Side-chain replacements in a minibinder for biotin carboxyl carrier protein

The target is an alphaproteobacterial biotin carboxyl carrier protein, the component of acetyl-CoA carboxylase that carries biotin between the enzyme's active sites.

Target sequence: MAKKPLDEIEIIRELSAIINEESLHEIEIEKEGTRIRVQNQSSHINNIAQAQLQPTIIPNNPHSNQDTETVPEINKSETSPKKFVKSPMVGTCYLSPEPGSKPFIQVGSKINKGDPIIIIEAMKTFNTIPSTESGTVKNILVSDGQPIEFGEDIIEVE

The starting design is a minibinder of 85 residues with three helices: SNYNLSPALREAIEDMQLMLEVNLDLMFRKGVSEREMRAEMDAPVQQFWRYLEREGLAPGFTEAEHLQLFDEFFRRWLAEARARQ

Here is the predicted structure of the unmutated complex.
């Protein structure tokens, strides 16, 4: 076992496992001028969520570690992790598809990834904004007519 | 179809593509011409590039590559949309 050149083969195997577990498209590391890159061949990631949410930080300092936070199981993130849908553009948001019509969503609505949630007007165009998450709308963080920035939280889901 | 995309960049591109796809599908169903649908992507794709550039999410990815990626996306989406008719 120890006598194989496990450095690169082991790294490749671990990276492949991480790609599959985290549903990533590509992982790359560089070590001593050698670069190892592993790519997922799928053109779309099946696992919508979890991978990107947890860039398991490697706080690496030695091995002391992280998981030591022993803090708790009382925590939470497991019970009900908060998810936000963020704006993919700058503009003015509207909660309804037309003035005076029913809003796309309200608190308590069940939505799927891809469902329309707001309109953003920019440069005289109206763009329907889909949710990037599935779940139940817990909070709506924007108001009709509100200016909105790229990356601003629109709704909380779950 | 572009390569060497970090996970964060890939996710951001996929989210933008989802938004574009929803709006392109709506325009397609309304009978908007190919030329007009293609033109409607210009502003959002440009804004997205400025966001990526501002946030440093696309080191080594050029504006020209960005524009080509979305041009290829449009052509693929259009072919699929026509096949579904």
């Amino acid at each position: 076992m120890a006598k194989k050149p496990l450095d690169e083969i082991e790294i490749i195997r671990e990276l492949s496992a991480i790609i599959n577990e985290e549903s990533l498209h590509e992982i790359e590391i560089e070590k001593e001028g050698t670069r190892i890159r592993v790519q997922n061949q799928s053109s779309h990631i099946n696992n919508i969520a979890q991978a990107q949410l947890q860039p398991t930080i490697i706080p690496n300092n030695p091995h002391s570690n992280q998981d030591t936070e022993t803090v708790p199981e009382i925590n939470k993130s497991e019970t009900s992790p908060k998810k936000f849908v963020k704006s993919p553009m700058v503009g003015t948001c509207y909660l309804s598809p037309e003035p005076g019509s029913k809003p796309f969503i309200q608190v308590g609505s069940k939505i799927n990834k891809g469902d329309p949630i707001i309109i953003i007007e920019a440069m005289k165009t109206f763009n329907t904004i889909p949710s990037t998450e599935s779940g139940t709308v817990k909070n709506i963080l924007v108001s009709d007519g509100q200016p909105i920035e790229f990356g601003e939280d629109i709704i909380e889901v779950e | 179809s572009n390569y060497n995309l970090s996970p964060a960049l890939r996710e951001a591109i996929e989210d933008m593509q989802l938004m574009l796809e929803v709006n392109l599908d709506l325009m397609f169903r309304k009978g908007v011409s190919e030329r007009e649908m293609r033109a409607e992507m210009d502003a959002p794709v440009q804004q997205f590039w400025r966001y990526l550039e501002r946030e440093g999410l696309a080191p080594g990815f050029t504006e020209a590559e960005h524009l080509q990626l979305f041009d290829e996306f449009f052509r693929r989406w259009l072919a699929e949309a026509r096949a579904r008719q």

The site includes the target strand from T125 to P130 and nearby loops bearing P88, M89, V90, K113, G114, T132 and F150. At the start, the binder's first helix meets the strand and adjoining loops through D15, L18, M19, V22 and N23. Its second helix reaches target V90 through Q47, and target F150 through F48 and Y51. Every structure and every change in binding described here is predicted, with none measured.

Q: What does L5G+N23H+A43M+Y51W do to the starting design?

A: It makes binding far less likely, by the model. In the first helix, N23 originally lies against target N127 and T128 and hydrogen bonds to the T128 backbone. Histidine may not reproduce the geometry of that small amide, and tryptophan may fit poorly beside target F150. Binder L5 and A43 have no steady contacts to lose. The mutant cannot be placed reliably on the target, so these explanations remain guesses.

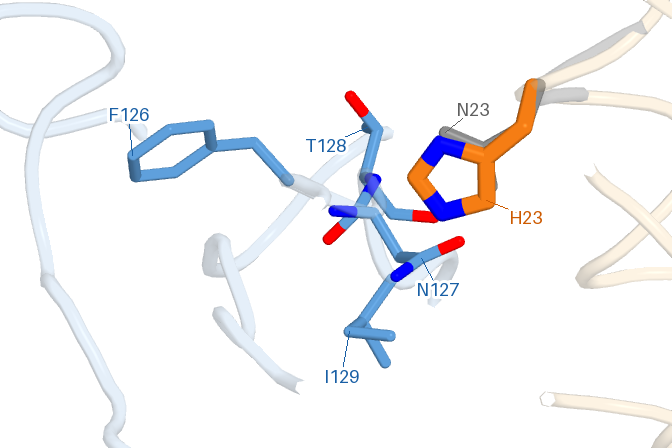
Binder replacement N23H is shown near target F126, N127, T128 and I129, with the old side chain gray, the new one orange and target residues blue. Only one of the repeated predictions is pictured each time, with dashes for its possible hydrogen bonds; the text goes by what most predictions agree on, which may be fewer bonds.

Q: How does L5K+Q47H fare?

A: The model finds this mutant much less likely to bind and gives it no dependable pose. Binder L5 is a loop residue without a lasting contact, whereas Q47 hydrogen bonds to the backbone of target V90. A plausible cost is that the shorter, stiffer histidine cannot reach where glutamine does.

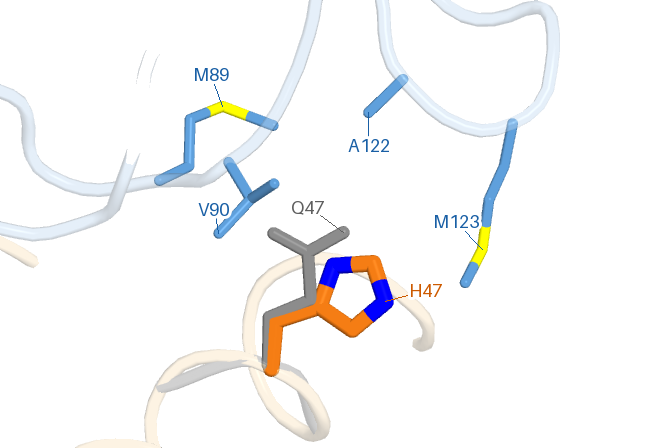
Binder replacement Q47H is shown beside target M89, V90, A122 and M123.

Q: What should we expect from N4Q+R10Q+L18K+F48V?

A: Predicted binding becomes far less likely, and the mutant's placement is uncertain. Of the four original residues, L18 nestles among target K113, G114, P130 and T132, and F48 rests on target F150. Lysine would bring a positive charge near target K113, while valine would remove an aromatic contact. Either could account for the loss.

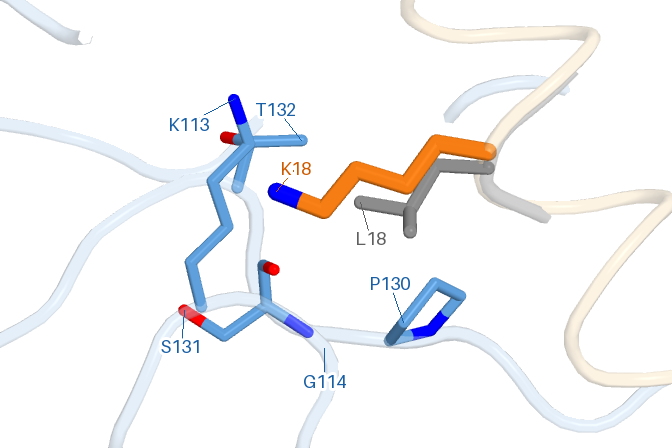
Binder replacement L18K is shown among target K113, G114, P130, S131 and T132.

Q: Where does Y3L+N4Y+F48Y+Y51I stand?

A: It is less likely to bind than the start, by the model. Neither loop replacement engages the target. In a shifted pose, binder Y48 and I51 both keep contact with target F150, and Y48 also reaches target P88. The contacts do not explain the decline, but they show that touching more of the target need not help.

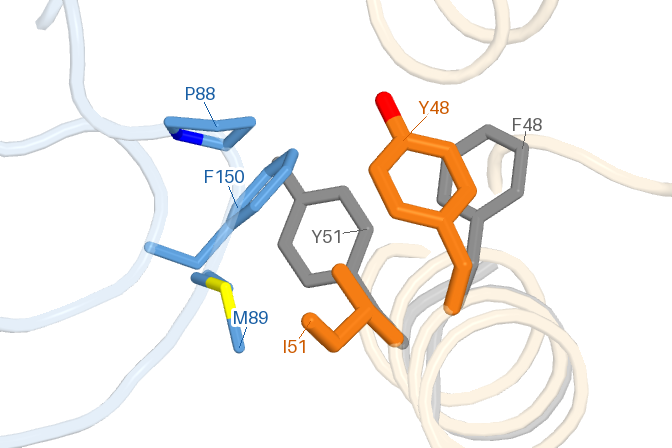
Binder replacements Y51I and F48Y are shown with target P88, M89 and F150.

Q: What happens with E14L+D15S+L18V+N23T, all in the first helix?

A: The modelled chance of binding falls sharply, and no trustworthy pose emerges. Three contacting side chains shrink together: D15 at target T132, L18 near target P130, and N23 at target T128. Valine and threonine also branch close to the backbone, which tends to disfavor a helix, so both reach and helix stability may suffer.

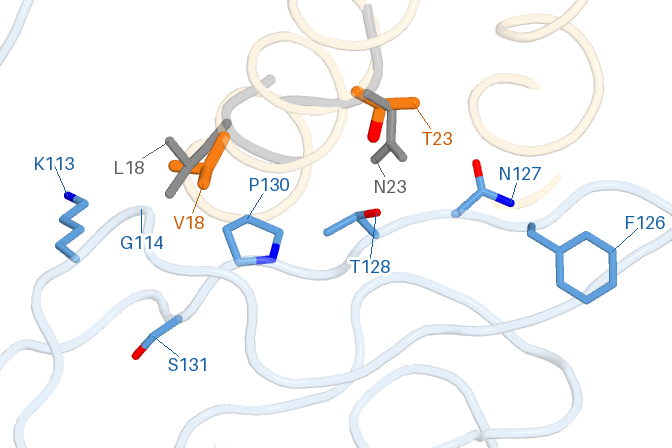
Binder replacements L18V and N23T are shown near target K113, G114, N127, T128 and P130.

Q: And Y51I by itself?

A: This mutant is far more likely to bind, by the model, and becomes the best design so far. Isoleucine touches target F150, as tyrosine does, but the pose shifts. Binder M19 now reaches target M89, and Q47 settles against target M89 and V90. The smaller hydrophobic side chain may let the helices sit more snugly on that loop. The earlier loss with Y51I therefore seems to involve its companion replacements.

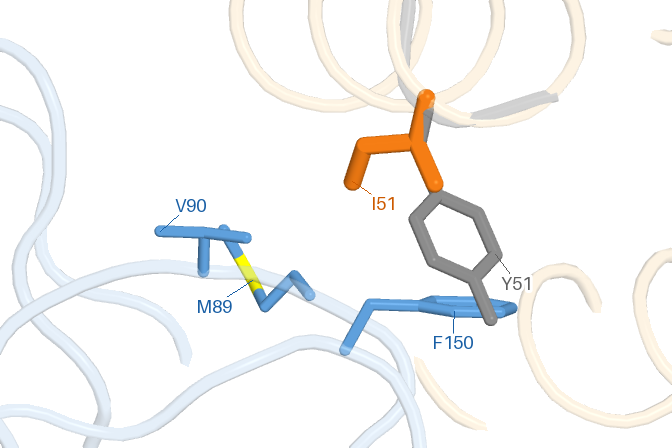
Binder replacement Y51I is shown beside target M89, V90 and F150.

Q: With I51 carried forward, what does M27R+Q46E do?

A: Binding becomes more likely in the model, and both replacements join the best design so far. The binder takes a different pose. In the first helix, M27 has no regular partner, but R27 hydrogen bonds to the backbone of target F126. A long hydrogen bond donor suits an exposed strand edge, which may explain the gain. Position 46 makes no steady contact either way, although its share cannot be separated out.

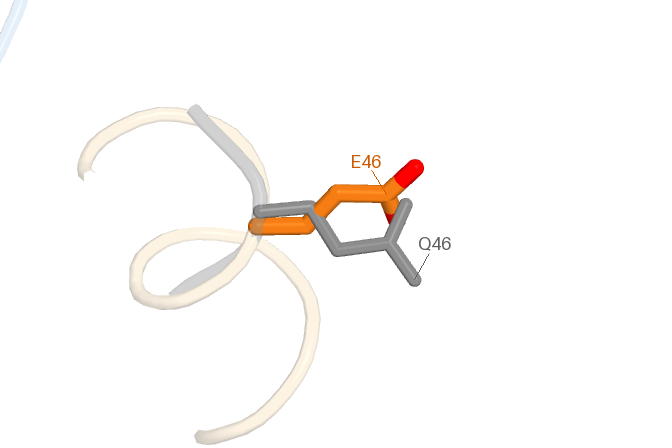
Binder replacement Q46E is shown with no target residue close enough to draw.

Q: How does I51Y+E63R compare?

A: The model rates it less likely to bind. The pose changes, with the restored tyrosine touching target G151 as well as F150, while position 63 in the third helix stays out of contact. The result fits the earlier preference for isoleucine, though two things have changed here.

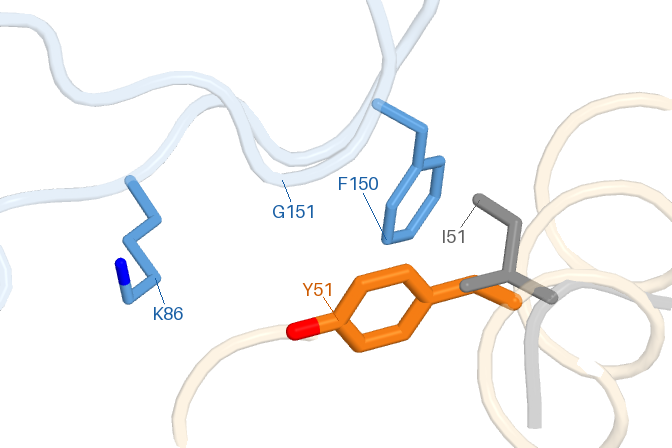
Binder replacement I51Y is shown with target K86, F150 and G151.

Q: What follows from Y3I+L18D+P44V+R76H?

A: The mutant is far less likely to bind, by the model, and has no reliable placement. In the best design so far, L18 touches target K113, P130 and T132, and P44 in the second helix touches target M123. The other two positions lack steady contacts. Aspartate might seem a partner for K113, but it would put a short, charged group where leucine covers a proline ring, probably a poor trade.

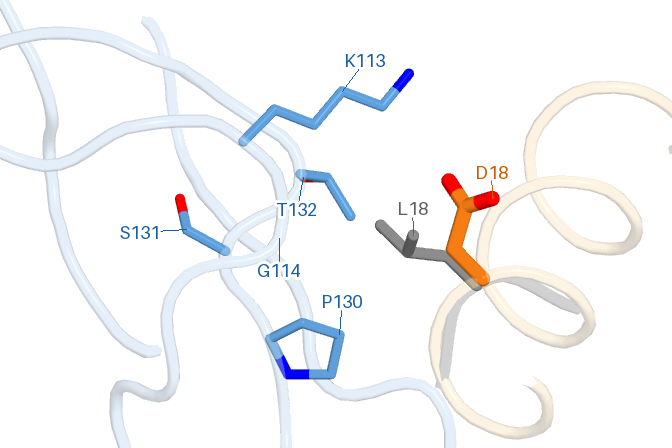
Binder replacement L18D is shown among target K113, G114, P130, S131 and T132.

Q: What about Y3Q+P44D+Q47L+I51W?

A: Its predicted likelihood of binding is much lower. Binder D44 trades proline's contact with target M123 for a hydrogen bond to target N127, and W51 stays on target F150. However, L47 only grazes F150, giving up glutamine's contacts with target M89, V90 and M123, including a backbone hydrogen bond that leucine's side chain cannot make. As the pose shifts, binder M19 loses target I129 and binder A43 loses target M123. These losses seem to outweigh the new bond.

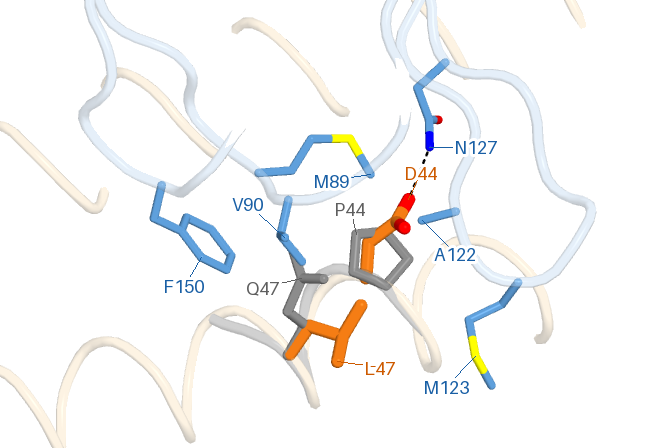
Binder replacements Q47L and P44D are shown near target M89, V90, M123, N127 and F150.

Q: Which way does Y3F+F48W+E72V+R76S go?

A: By the model, binding is far less likely. Only position 48 has a steady target contact, and there tryptophan leaves target F150 and merely brushes target P88. Binder M19 also loses target M89 in the shifted pose. The larger ring may not fit where phenylalanine does, though the other replacements could act through the binder's fold.

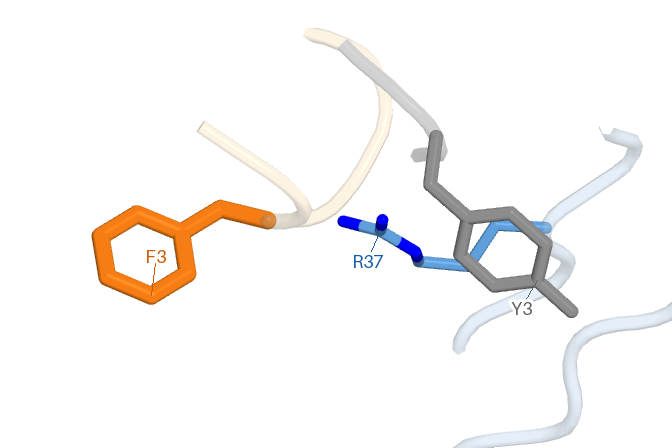
Binder replacement Y3F is shown with target R37.

Q: What does M16Y+M19F do in the first helix?

A: It leaves the design much less likely to bind, according to the model. In a different pose, F19 keeps methionine's contacts with target P88, M89, I129 and P130 and adds N127. Binder Y16 loses the light touch that M16 has on target P88. These modest contact changes do not explain so large a drop.

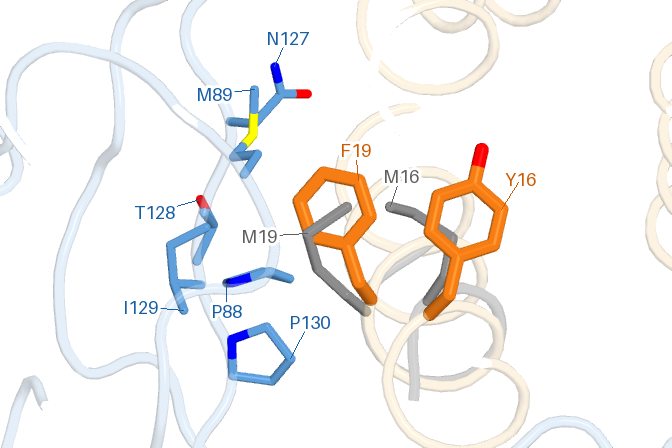
Binder replacements M19F and M16Y are shown near target P88, M89, N127, I129 and P130.

Q: How does M19F+P44N+I51Y+E63R turn out?

A: It is more likely to bind, by the model, and all four replacements pass into the best design so far. The pose changes again. Binder F19 spans target P88, M89, N127, I129 and P130, a largely nonpolar patch that plausibly suits a broad ring. Binder N44 gives up target M123 and just touches M89, Y51 covers target F150 and G151, and R63 has no steady partner.

Three of these replacements have already appeared in mutants that lost ground. Here they come together, without M16Y and with a proline removed from the second helix, which might let that helix settle differently. The gain belongs to the combination.

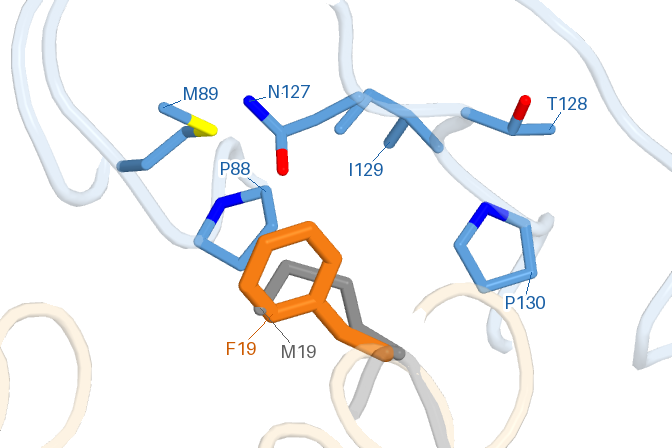
Binder replacement M19F is shown against target P88, M89, N127, T128, I129 and P130.

Q: On this background, what is the effect of E55N?

A: The mutant is about as likely to bind in the model, and it is not kept. Neither side chain at this second-helix position holds a target contact. The pose shifts and binder N23 no longer packs against target T128, with no evident net cost.

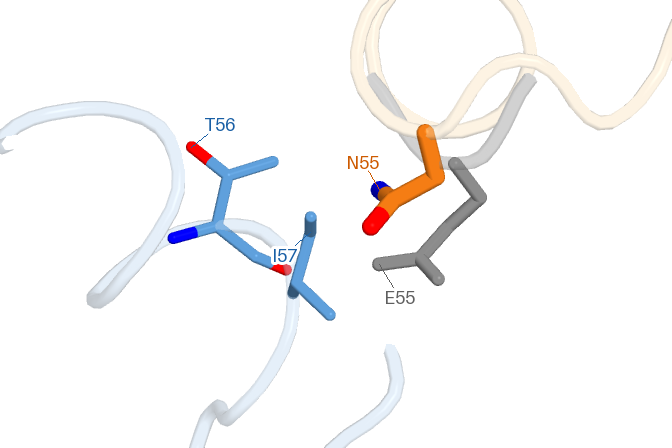
Binder replacement E55N is shown with target T56 and I57.

Q: What comes of F19N+R27V+F48Y+R50H?

A: Binding is predicted to be far less likely, with no convincing pose. Asparagine replaces the ring on the target's nonpolar patch with a small polar group, and valine cannot make the hydrogen bonds that R27 now forms with target N127 and the F126 backbone. Both are plausible costs, as is altering F48 at target F150. Binder R50 has no steady contact to give up.

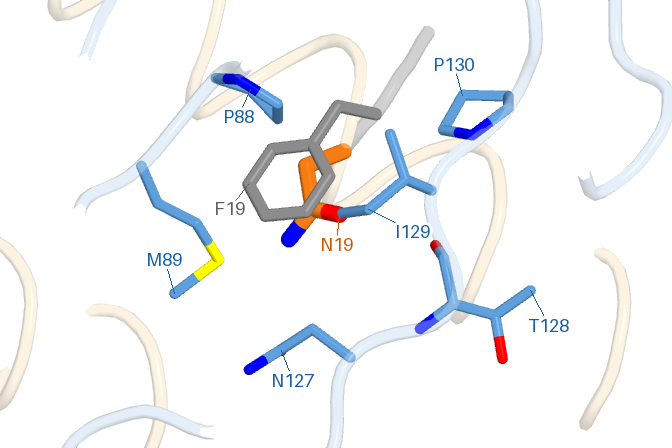
Binder replacement F19N is shown near target P88, M89, N127, T128, I129 and P130.

Q: How does R54S compare with the best design so far?

A: The modelled likelihood of binding is essentially unchanged, and R54 stays. Although the pose differs, neither arginine nor serine engages the target from this part of the second helix, which may be why losing the charge matters little.

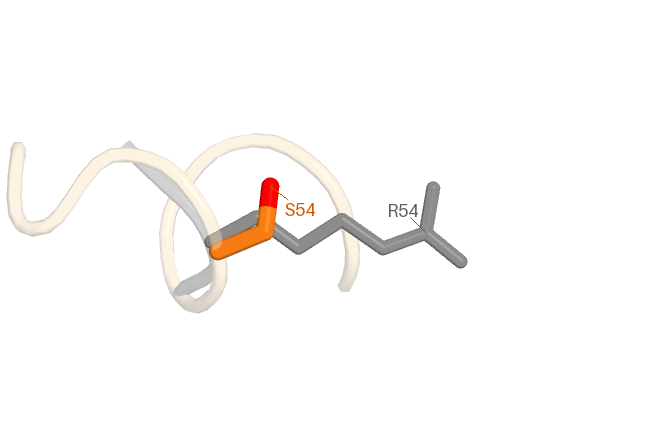
Binder replacement R54S is shown without target residues, as none lies near enough.

Q: What if R63E restores the original glutamate?

A: The model sees about the same chance of binding, so R63 remains. The pose shifts, but neither residue has a lasting target contact. Tolerance of a charge reversal suggests that E63R contributes little to the combination that brought it in.

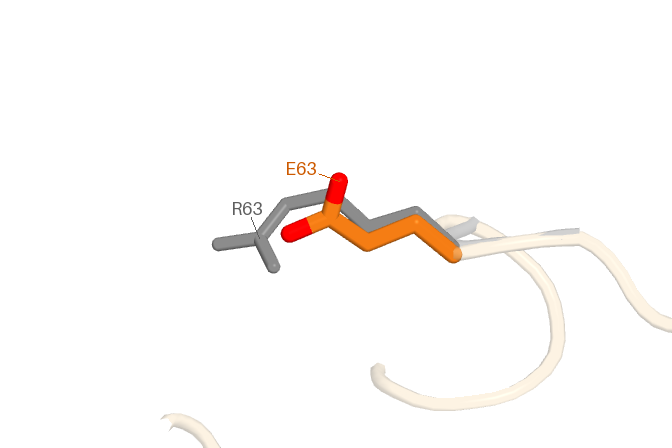
Binder replacement R63E is shown with no target residue within drawing distance.

Q: What do we get from F19Y+R27Y+F48H+R54L?

A: We get a mutant far less likely to bind, by the model. Binder Y19 keeps the ring's contacts and adds a hydrogen bond to target N127. Binder H48 stays on target F150, which M16 also reaches in the shifted pose, and L54 remains out of contact. However, Y27 only skims target T125 and N127, and arginine's hydrogen bonds are gone. That loss may be responsible, along with the more polar rings at positions 19 and 48.

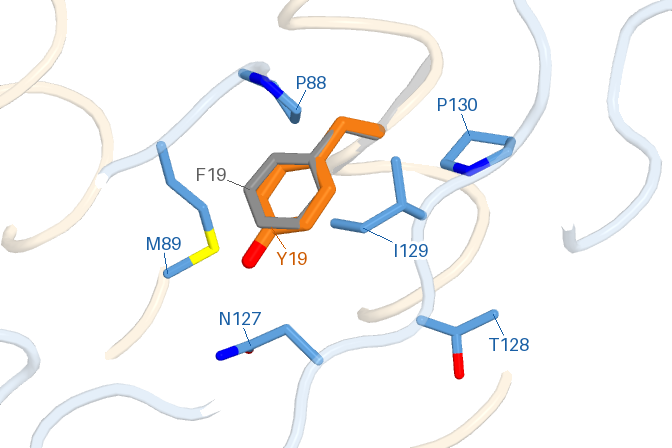
Binder replacement F19Y is shown beside target P88, M89, N127, T128, I129 and P130.

The best design overall differs from the start by M19F+M27R+P44N+Q46E+E63R, with tyrosine back at position 51. By the model, it is far more likely to bind than the start, and its interface is predicted with confidence.

Its sequence: SNYNLSPALREAIEDMQLFLEVNLDLRFRKGVSEREMRAEMDANVEQFWRYLEREGLAPGFTRAEHLQLFDEFFRRWLAEARARQ

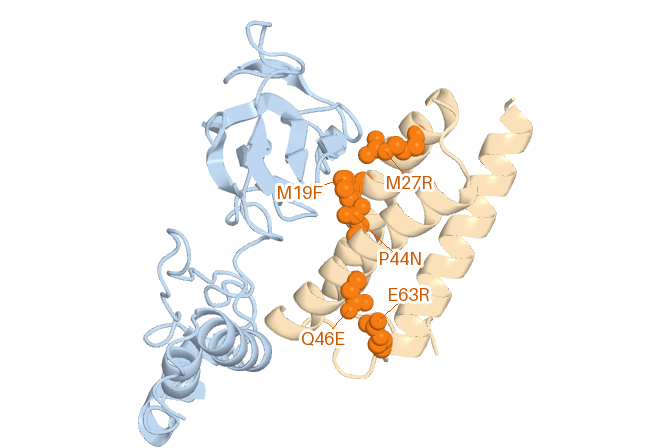
The whole final complex is shown with the target pale blue, the binder pale orange and the side chains that differ from the start as orange spheres.

Along the binder's first helix, the predictions favor hydrophobic side chains around target P130: leucine at 18, valine at 22 and, in the right combination, phenylalanine at 19. Beside these they favor polar groups that reach the target strand's backbone, with N23 bonding to target T128 and R27 to target F126. On the second helix, they favor glutamine at 47 for the backbone of target V90, and phenylalanine at 48 against target F150. Position 51 also meets F150, with isoleucine or tyrosine depending on the rest of the design.

The predictions argue against charged or shorter residues at binder position 18, a small polar residue at 19, giving up the hydrogen-bonding side chains at 23, 27 and 47, and tryptophan at 48 or 51. Each of these warnings is inferred from mutants with several replacements. Binder positions 54, 55 and 63 tolerate the single replacements tried, so they appear to offer more freedom than the positions that carry the interface.